User: The target is an XRE family transcriptional regulator from Anaeromyxobacter, possibly just one domain of it: MKVNDRLRAQRTKLGLTDAEVASGAQLSRDEFRDLEQHEDEAVHVLHLRNLRLLCEVLGVDALDLLGIPCASCAGSDVGRSRGGRHDVVRERRVALGLSQADLADRIGFEAGVVDDIERDPDYLERWSAGLVLSLAEVLAVPPQVLLDVRCPKCGR

The starting binder is a nanobody: DVQLVESGGGSVQAGGSLRLSCAASGKLSGRWRMGWFRQAPGKEREGVAAGYTFGGYTYYADSVKGRFTVSLDNAENTVYLQMNSLKPEDTALYYCAAQRLDPTESGFYWNPDYWGQGTQVTVSS

The predicted pose of the binder on its target:
């Protein structure tokens, strides 16, 4: 089932209008209608901040909506840092021997973008989930760490 | 600086097909949204289809879904629009457009940085 169909099904199950869901996710009604009409728009277009609010309004787990298994439930170390996801990015970049410019090039942005990621734990809230997944893949870290989401079953 | 050059426009009867190409001059490093707008006489320019240089996501206007396919050739910096089952209402000047992506910009609205000069598509009944 595509992400847009899952959103529509869950909204319908809860008896919510598109306007009510849009308001709760801090989206315009037209923006939310686009998310229901286009298969993976919630993954590639919607900022993570709004995706988080959307999941809260619909009572759905973000990892489940995105089809991402919890790394801890699958037997792997999640790899969180005390400072948060911005420190994970910096630590993994350094461990891979990459400059900020090297990492930026690998993810298709300018070096200043990586500096922004590493200085602000909330910068990634303005990225799409799809872009965050790309960053996690390049750094070889579980996506849940950079998405900053906890598994509802294990809390990790 | 980027220049976009469209080709492949022309006249075709309803039900026919055309393939538009848009080559970008210069180096398109990084993440870009590339695609097509069209403008029929007396109407506002509308987005038709778009693709992304760093991902598999594609966008289509509802009026062209299932009939048009956008694709990108990153090695050639070229975006294509395959237009099948053409209708008279598809008659328009088709523009190639490109937008350099900032990771924090809204993805709901397309604000191209560069535009081609356009290529005419005319579909007769």
């Amino acid at each position: 089932m595509k992400v847009n169909d899952r959103l529509r099904a869950q909204r319908t199950k809860l008896g919510l209008t598109d306007a009510e869901v849009a308001s709760g996710a801090q989206l315009s009604r037209d923006e939310f209608r686009d998310l229901e009409q286009h298969e993976d728009e919630a993954v590639h277009v919607l900022h993570l901040r709004n995706l988080r609010l959307l999941c809260e309004v619909l009572g759905v787990d973000a990892l489940d909506l995105l089809g991402i298994p919890c790394a801890s439930c699958a037997g792997s170390d999640v790899g969180r840092s005390r400072g948060g996801r911005h420190d994970v990015v910096r630590e993994r970049r350094v461990a891979l021997g990459l400059s900020q410019a090297d990492l930026a090039d690998r993810i298709g942005f300018e070096a200043g973008v990586v500096d922004d990621i590493e200085r602000d734990p909330d910068y990634l809230e303005r990225w799409s989930a799809g872009l965050v997944l790309s960053l996690a893949e390049v750094l070889a870290v579980p996506p849940q760490v950079l998405l900053d989401v906890r598994c509802p079953k294990c809390g990790r | 600086d980027v220049q976009l050059v469209e080709s492949g426009g022309g006249s075709v009867q309803a039900g026919g097909s055309l393939r538009l190409s848009c080559a970008a001059s210069g180096k398109l490093s990084g993440r870009w949204r590339m695609g097509w707008f069209r403008q029929a006489p007396g109407k506002e320019r509308e987005g038709v289809a778009a693709g992304y240089t760093f991902g598999g996501y594609t966008y289509y206007a509802d009026s062209v879904k299932g009939r048009f396919t956008v694709s990108l050739d990153n090695a050639e910096n070229t975006v294509y629009l395959q237009m099948n089952s053409l209708k008279p209402e598809d008659t328009a000047l088709y523009y190639c457009a490109a937008q350099r992506l900032d990771p924090t910009e809204s993805g709901f609205y397309w604000n191209p940085d560069y535009w081609g000069q356009g290529t005419q598509v005319t579909v007769s009944s």

Where do they meet?

Model: The site combines two stretches of the target, roughly Glu31 to His47 and Ile107 to Leu131. All three of the nanobody's CDR loops reach it, as does framework residue Lys65. Nanobody numbering is sequential, not an antibody scheme. Every structure and change in binding here is a computational prediction, not a measurement.

User: The binder's Tyr59, in CDR2, rests against target His38. What does Tyr59→Gly do?

Model: Predicted stability stays about the same, so the mutation is not kept. Gly59 has no steady contact, and binder Phe108 loses target Glu41. New contacts elsewhere, including a hydrogen bond from binder Tyr52 to the target's His44 backbone, may compensate.

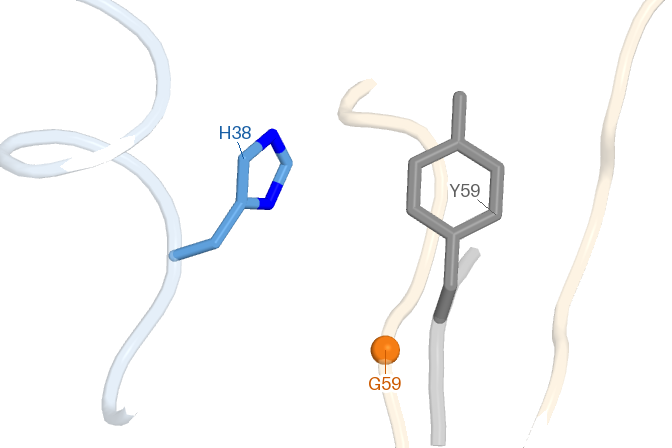
Tyr59→Gly beside target His38, with the old side chain in gray, the new in orange and target residues in blue. Each close-up shows one of several predicted models, with close polar atoms joined by dashes; only those that persist from model to model count as bonds in the text.

User: Also in CDR2, Phe54 lies against target Ile107 and Gly108, and Tyr57 against His44. What about Phe54→Tyr + Tyr57→Gln?

Model: The pair is predicted to destabilize the complex. Gln57 still meets His44, but Tyr54 finds no lasting partner, and binder Tyr59 and Phe108 lose target His38 and Glu41, respectively. The added hydroxyl may suit that nonpolar patch poorly, though either mutation could be responsible.

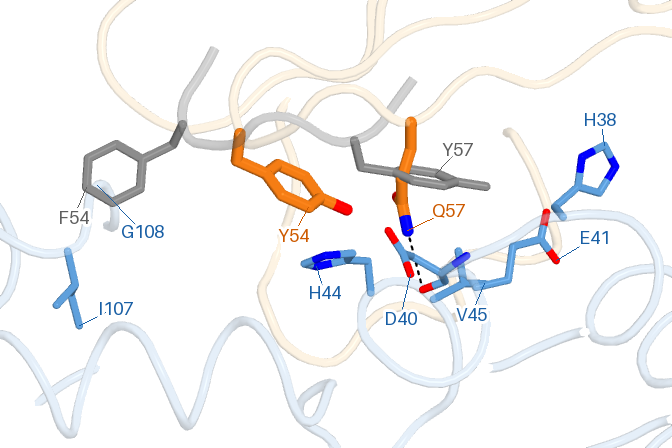
Phe54→Tyr + Tyr57→Gln, with target residues including His44, Ile107 and Gly108.

User: Phe108, in CDR3, sits among the target's Glu31, Asp34, Leu35, Glu41, Val45 and Leu46. How does Phe108→Leu fare?

Model: It is predicted to destabilize the complex greatly, and no reliable binding arrangement emerges. Leucine is hydrophobic too, but probably cannot fill this pocket as the larger, flat ring does.

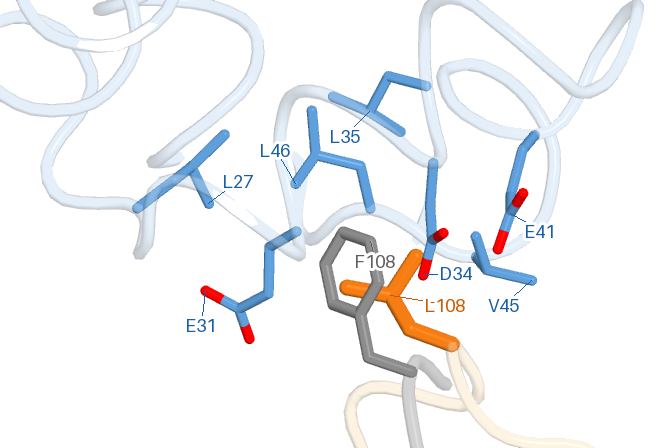
Phe108→Leu amid target residues including Glu31, Leu35, Val45 and Leu46.

User: Its neighbor in the binder, Gly107, only grazes target Val45. What happens with Gly107→Asn?

Model: A large destabilization is predicted, with no dependable placement of the nanobody. One possibility is that a polar amide beside the nonpolar valine gives up water without finding a hydrogen-bond partner.

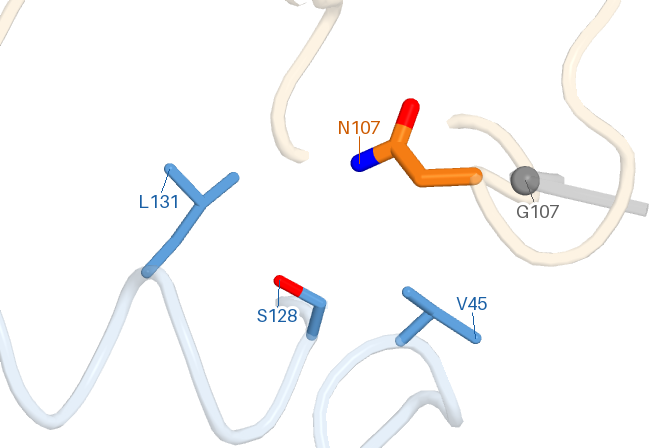
Gly107→Asn near target Val45, Ser128 and Leu131.

User: Tyr109, in CDR3, hydrogen-bonds to target Glu31. And Tyr109→Arg?

Model: That is predicted to destabilize the complex severely, leaving the binding geometry uncertain. Arginine could in principle pair with glutamate, so the result suggests that the tyrosine's shape matters more here than complementary charge.

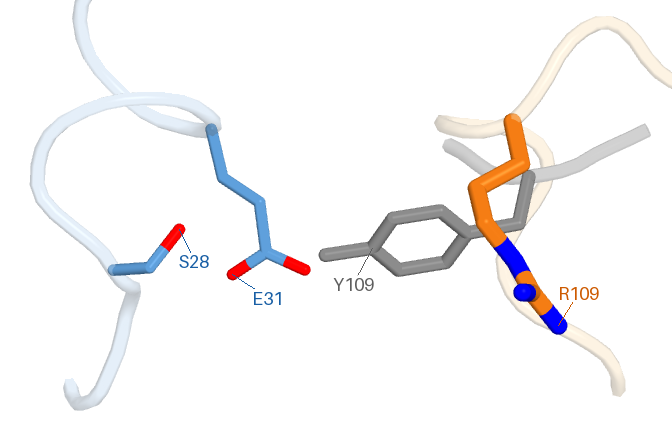
Tyr109→Arg with target Ser28 and Glu31.

User: Back at the binder's Gly107, with its faint touch on target Val45, what does Gly107→Tyr give?

Model: The complex is predicted to be far less stable, and there is no trustworthy model to read contacts from. A long, rigid ring with a polar tip may not fit beside Val45.

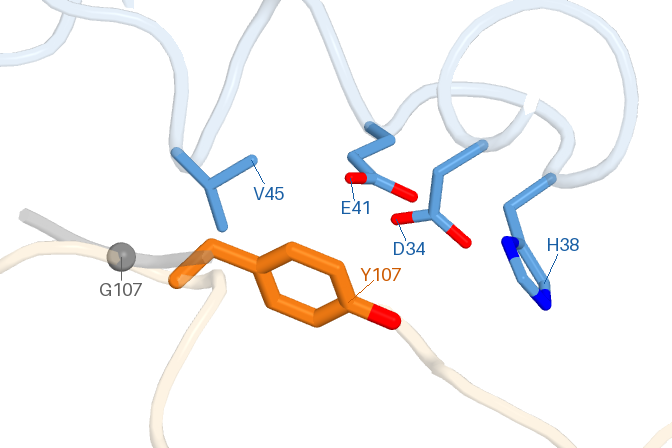
Gly107→Tyr with target Asp34, His38, Glu41 and Val45.

User: Gly30, in CDR1, brushes target Gly108, while Tyr57 leans on target His44. What about Gly30→Ala + Tyr57→Arg?

Model: Together they are predicted to destabilize the complex sharply, and no convincing docked structure results. Alanine might restrict the loop, or arginine might replace the ring's packing poorly, but the two effects cannot be separated.

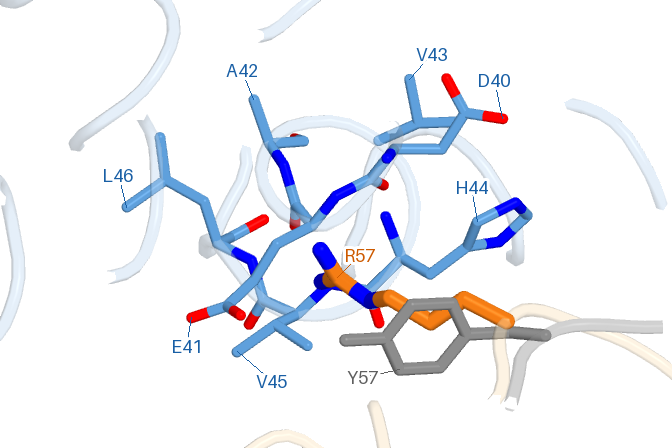
Tyr57→Arg, laid onto the earlier design's pose, near target residues including Asp40, Glu41 and His44.

User: Gly55, in CDR2, has no steady contact with the target. What comes of Gly55→Asp?

Model: It is predicted to stabilize the complex, making this the best design so far. Asp55 makes no steady contact either, so the contacts do not explain the gain. An effect on loop shape or overall charge is conceivable.

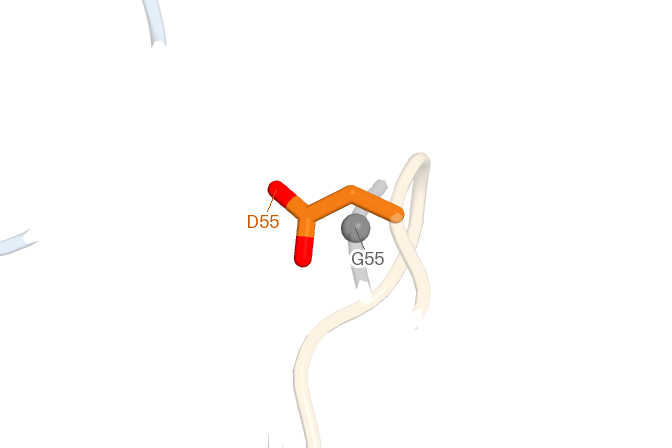
Gly55→Asp, with no target residue close enough to be drawn.

User: With Asp55 in place, CDR3's Ser106 just reaches target His47. How about Ser106→Asn?

Model: This mutation is predicted to stabilize the complex further and is carried forward. Asn106 lightly touches both His47 and Glu31 of the target. The longer polar side chain may suit these polar neighbors, although such faint contacts are thin evidence.

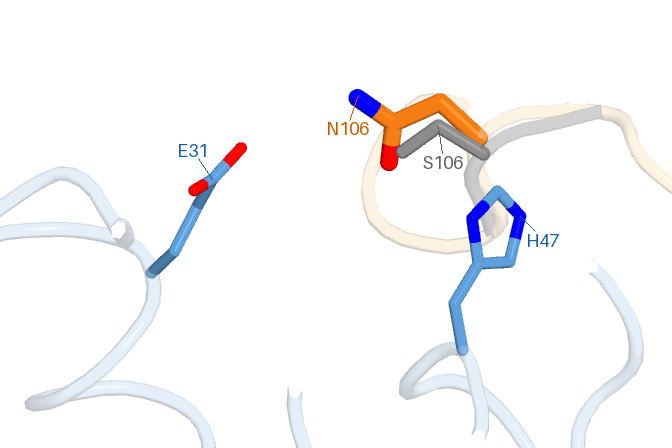
Ser106→Asn with target Glu31 and His47.

User: Arg31, in CDR1, hydrogen-bonds to the backbone of target Ile107, shares a backbone-to-backbone hydrogen bond with Gly108, and lies against Gly108, Phe109 and Leu131. What does Arg31→Tyr do?

Model: Predicted stability falls steeply compared with the best design so far. Tyr31 keeps the Gly108 bond and the packing on Phe109 and Leu131, but loses the Ile107 bond. Binder Phe54 also shifts to target Gly130 and Leu131, and Lys65 loses its hydrogen bond to the target's Gln37 backbone. Arginine's long reach and hydrogen-bonding tip probably help position the nanobody.

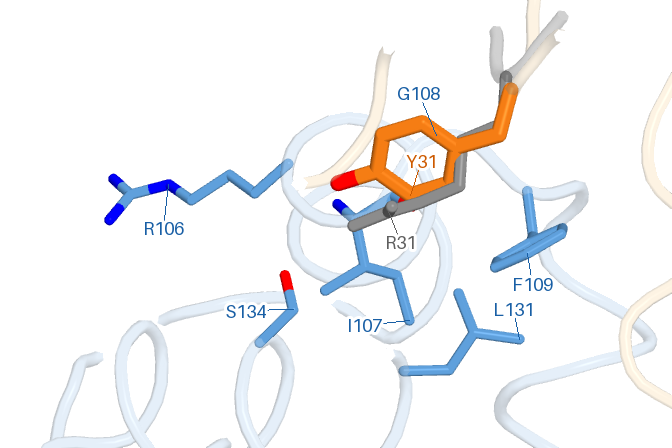
Arg31→Tyr among target residues including Ile107, Gly108, Phe109 and Leu131.

User: Phe54 covers target Ile107 and Gly108, and CDR3's Pro103 nestles against target Phe109, Val113 and Trp127. What about Phe54→Pro + Pro103→Thr?

Model: They are predicted to destabilize the complex heavily. The nanobody shifts, with Pro54 meeting target Gly108, Phe109 and Leu131, and Thr103 holding no steady contact. Binder Arg31 trades its hydrogen bonds to Ile107 and Gly108 for one to the His44 backbone. Losing proline's fit in a hydrophobic patch is a plausible cause, but proline at 54 could also distort CDR2.

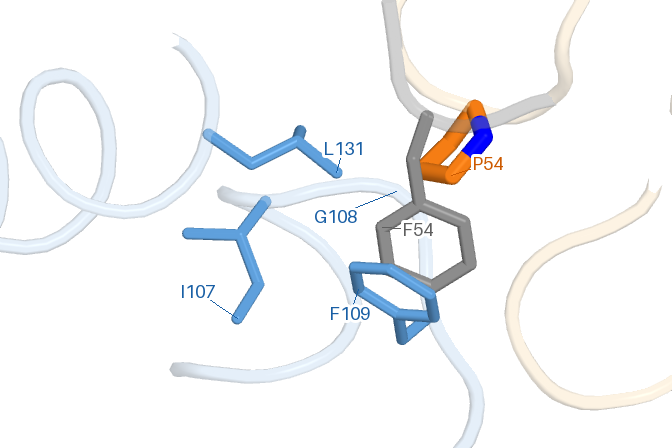
Phe54→Pro, with the old binder laid onto the new pose, near target Ile107, Gly108, Phe109 and Leu131.

User: Thr104, in CDR3, contacts target Tyr123 and Arg126, and its backbone hydrogen-bonds to His47. What follows from Thr104→Val?

Model: The prediction is essentially unchanged, and threonine stays. Val104 keeps all those contacts, while binder Arg31 gains a hydrogen bond to target Ser134. Valine has nearly the same shape, so the hydroxyl appears dispensable.

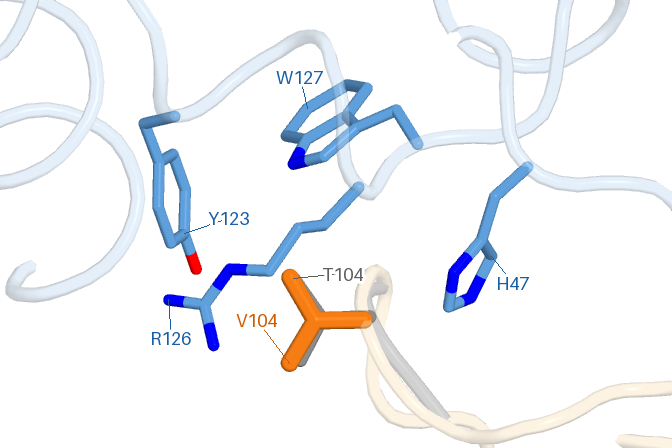
Thr104→Val with target His47, Tyr123, Arg126 and Trp127.

User: The backbone of binder Glu105 also hydrogen-bonds to target His47, and Gly107 skims Val45. How does Glu105→Asp + Gly107→Leu turn out?

Model: The pair is predicted to stabilize the complex, and both mutations join Asp55 and Asn106 in the best design so far. Asp105 keeps the backbone bond, and Leu107 now sits against Val45. A nonpolar, moderately sized side chain may fit where asparagine and tyrosine do not. However, neither mutation is tested alone, and those earlier designs lack Asp55 and Asn106.

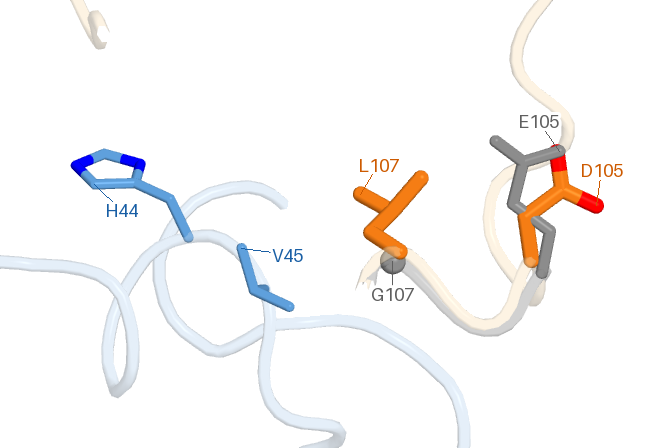
Glu105→Asp + Gly107→Leu with target His44 and Val45.

User: Binder Arg31 still bonds to target Ile107 and Gly108 and lies on Phe109 and Leu131, while Thr104 meets His47, Tyr123 and Arg126. What about Arg31→Phe + Thr104→Met?

Model: Here the prediction is a major destabilization. Met104 preserves threonine's contacts. Phe31 stays on Phe109 and Leu131 but loses both hydrogen bonds, with binder Gly30 taking over the one to Gly108. The binder also loses contacts with target Gln37, His38 and Val113. Given the tyrosine result, position 31 is the likelier cause, though methionine may contribute.

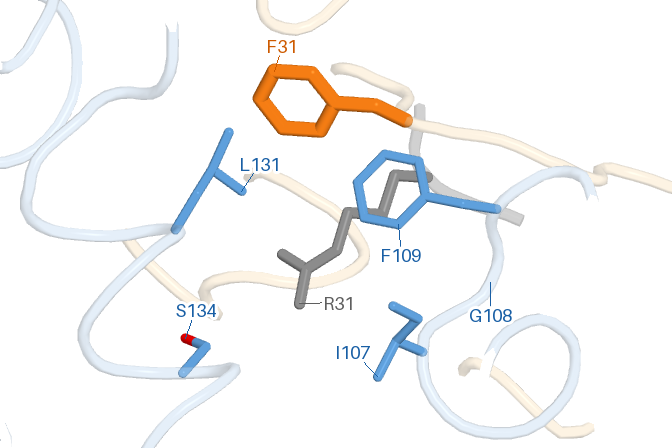
Arg31→Phe among target residues including Ile107, Gly108, Phe109 and Leu131.

User: Binder Pro103 is tucked against target Phe109, Val113 and Trp127. What does Pro103→Phe bring?

Model: It is predicted to destabilize the complex strongly, with no credible binding arrangement. Hydrophobicity alone seems insufficient: phenylalanine may be too bulky and, like threonine, lacks proline's constraint on the backbone.

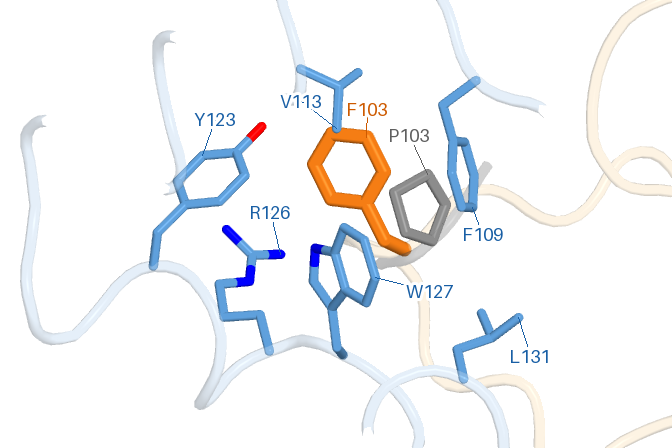
Pro103→Phe with target residues including Phe109, Val113 and Trp127.

User: And Arg31→Leu, at the residue that bonds to target Ile107 and Gly108 and rests on Phe109 and Leu131?

Model: Leucine is predicted to destabilize the complex, though less drastically than the aromatic replacements. It keeps the Phe109 and Leu131 contacts but neither hydrogen bond, and Gly30 again takes the one to Gly108. Binder Lys65, Pro103 and Tyr109 also lose contacts. All three replacements give up the Ile107 bond, suggesting that packing alone cannot substitute for arginine.

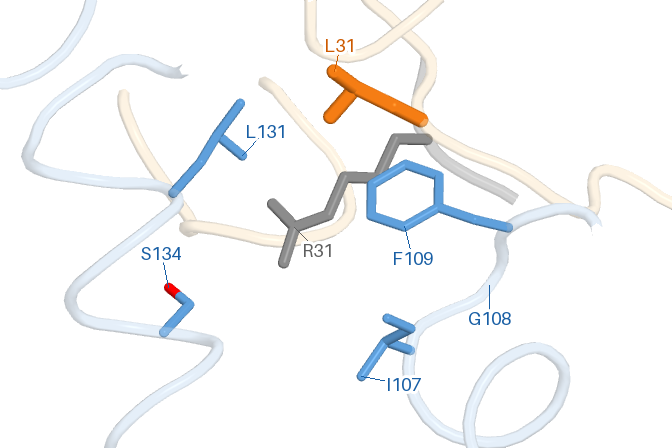
Arg31→Leu among target residues including Ile107, Gly108, Phe109 and Leu131.

User: Which design comes out best overall?

Model: The one with Gly55→Asp + Glu105→Asp + Ser106→Asn + Gly107→Leu. It is predicted to form a far more stable complex than the starting nanobody, with a confidently modelled interface.

Its sequence is: DVQLVESGGGSVQAGGSLRLSCAASGKLSGRWRMGWFRQAPGKEREGVAAGYTFDGYTYYADSVKGRFTVSLDNAENTVYLQMNSLKPEDTALYYCAAQRLDPTDNLFYWNPDYWGQGTQVTVSS

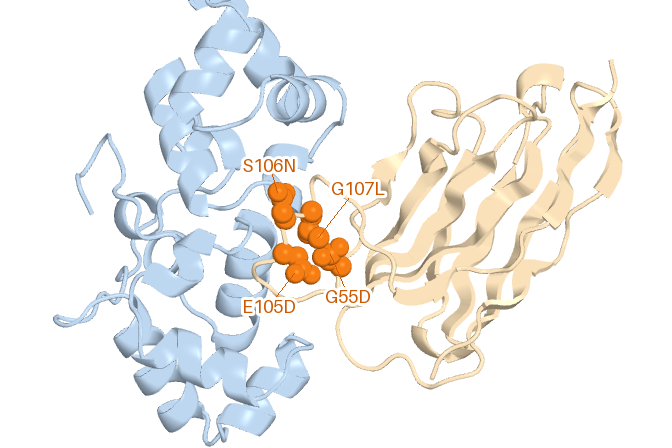
The whole final complex, with the target in pale blue, the binder in pale orange and the side chains that differ from the start as orange spheres.

User: What does this target want from a binder?

Model: The predictions favor arginine at binder position 31 to bond with the target's Ile107 backbone, and a compact proline at 103 against Phe109, Val113 and Trp127. They favor phenylalanine at 108 in the pocket around Leu35, Val45 and Leu46, and tyrosine at 109 to bond with Glu31. Phe54 and Tyr57 also seem worth keeping, although they are changed only in pairs.

Positions 104 and 105 hold target His47 through their backbones and tolerate similar side chains, while Tyr59 appears replaceable. The predicted gains come from Asp55, for unclear reasons, from polar Asn106, and from Asp105 together with Leu107, which covers target Val45.

The predictions argue against hydrophobic or aromatic replacements for Arg31, a bulky ring at 103, asparagine or tyrosine at 107, shrinking Phe108 to leucine, and trading Tyr109's ring for a positive charge.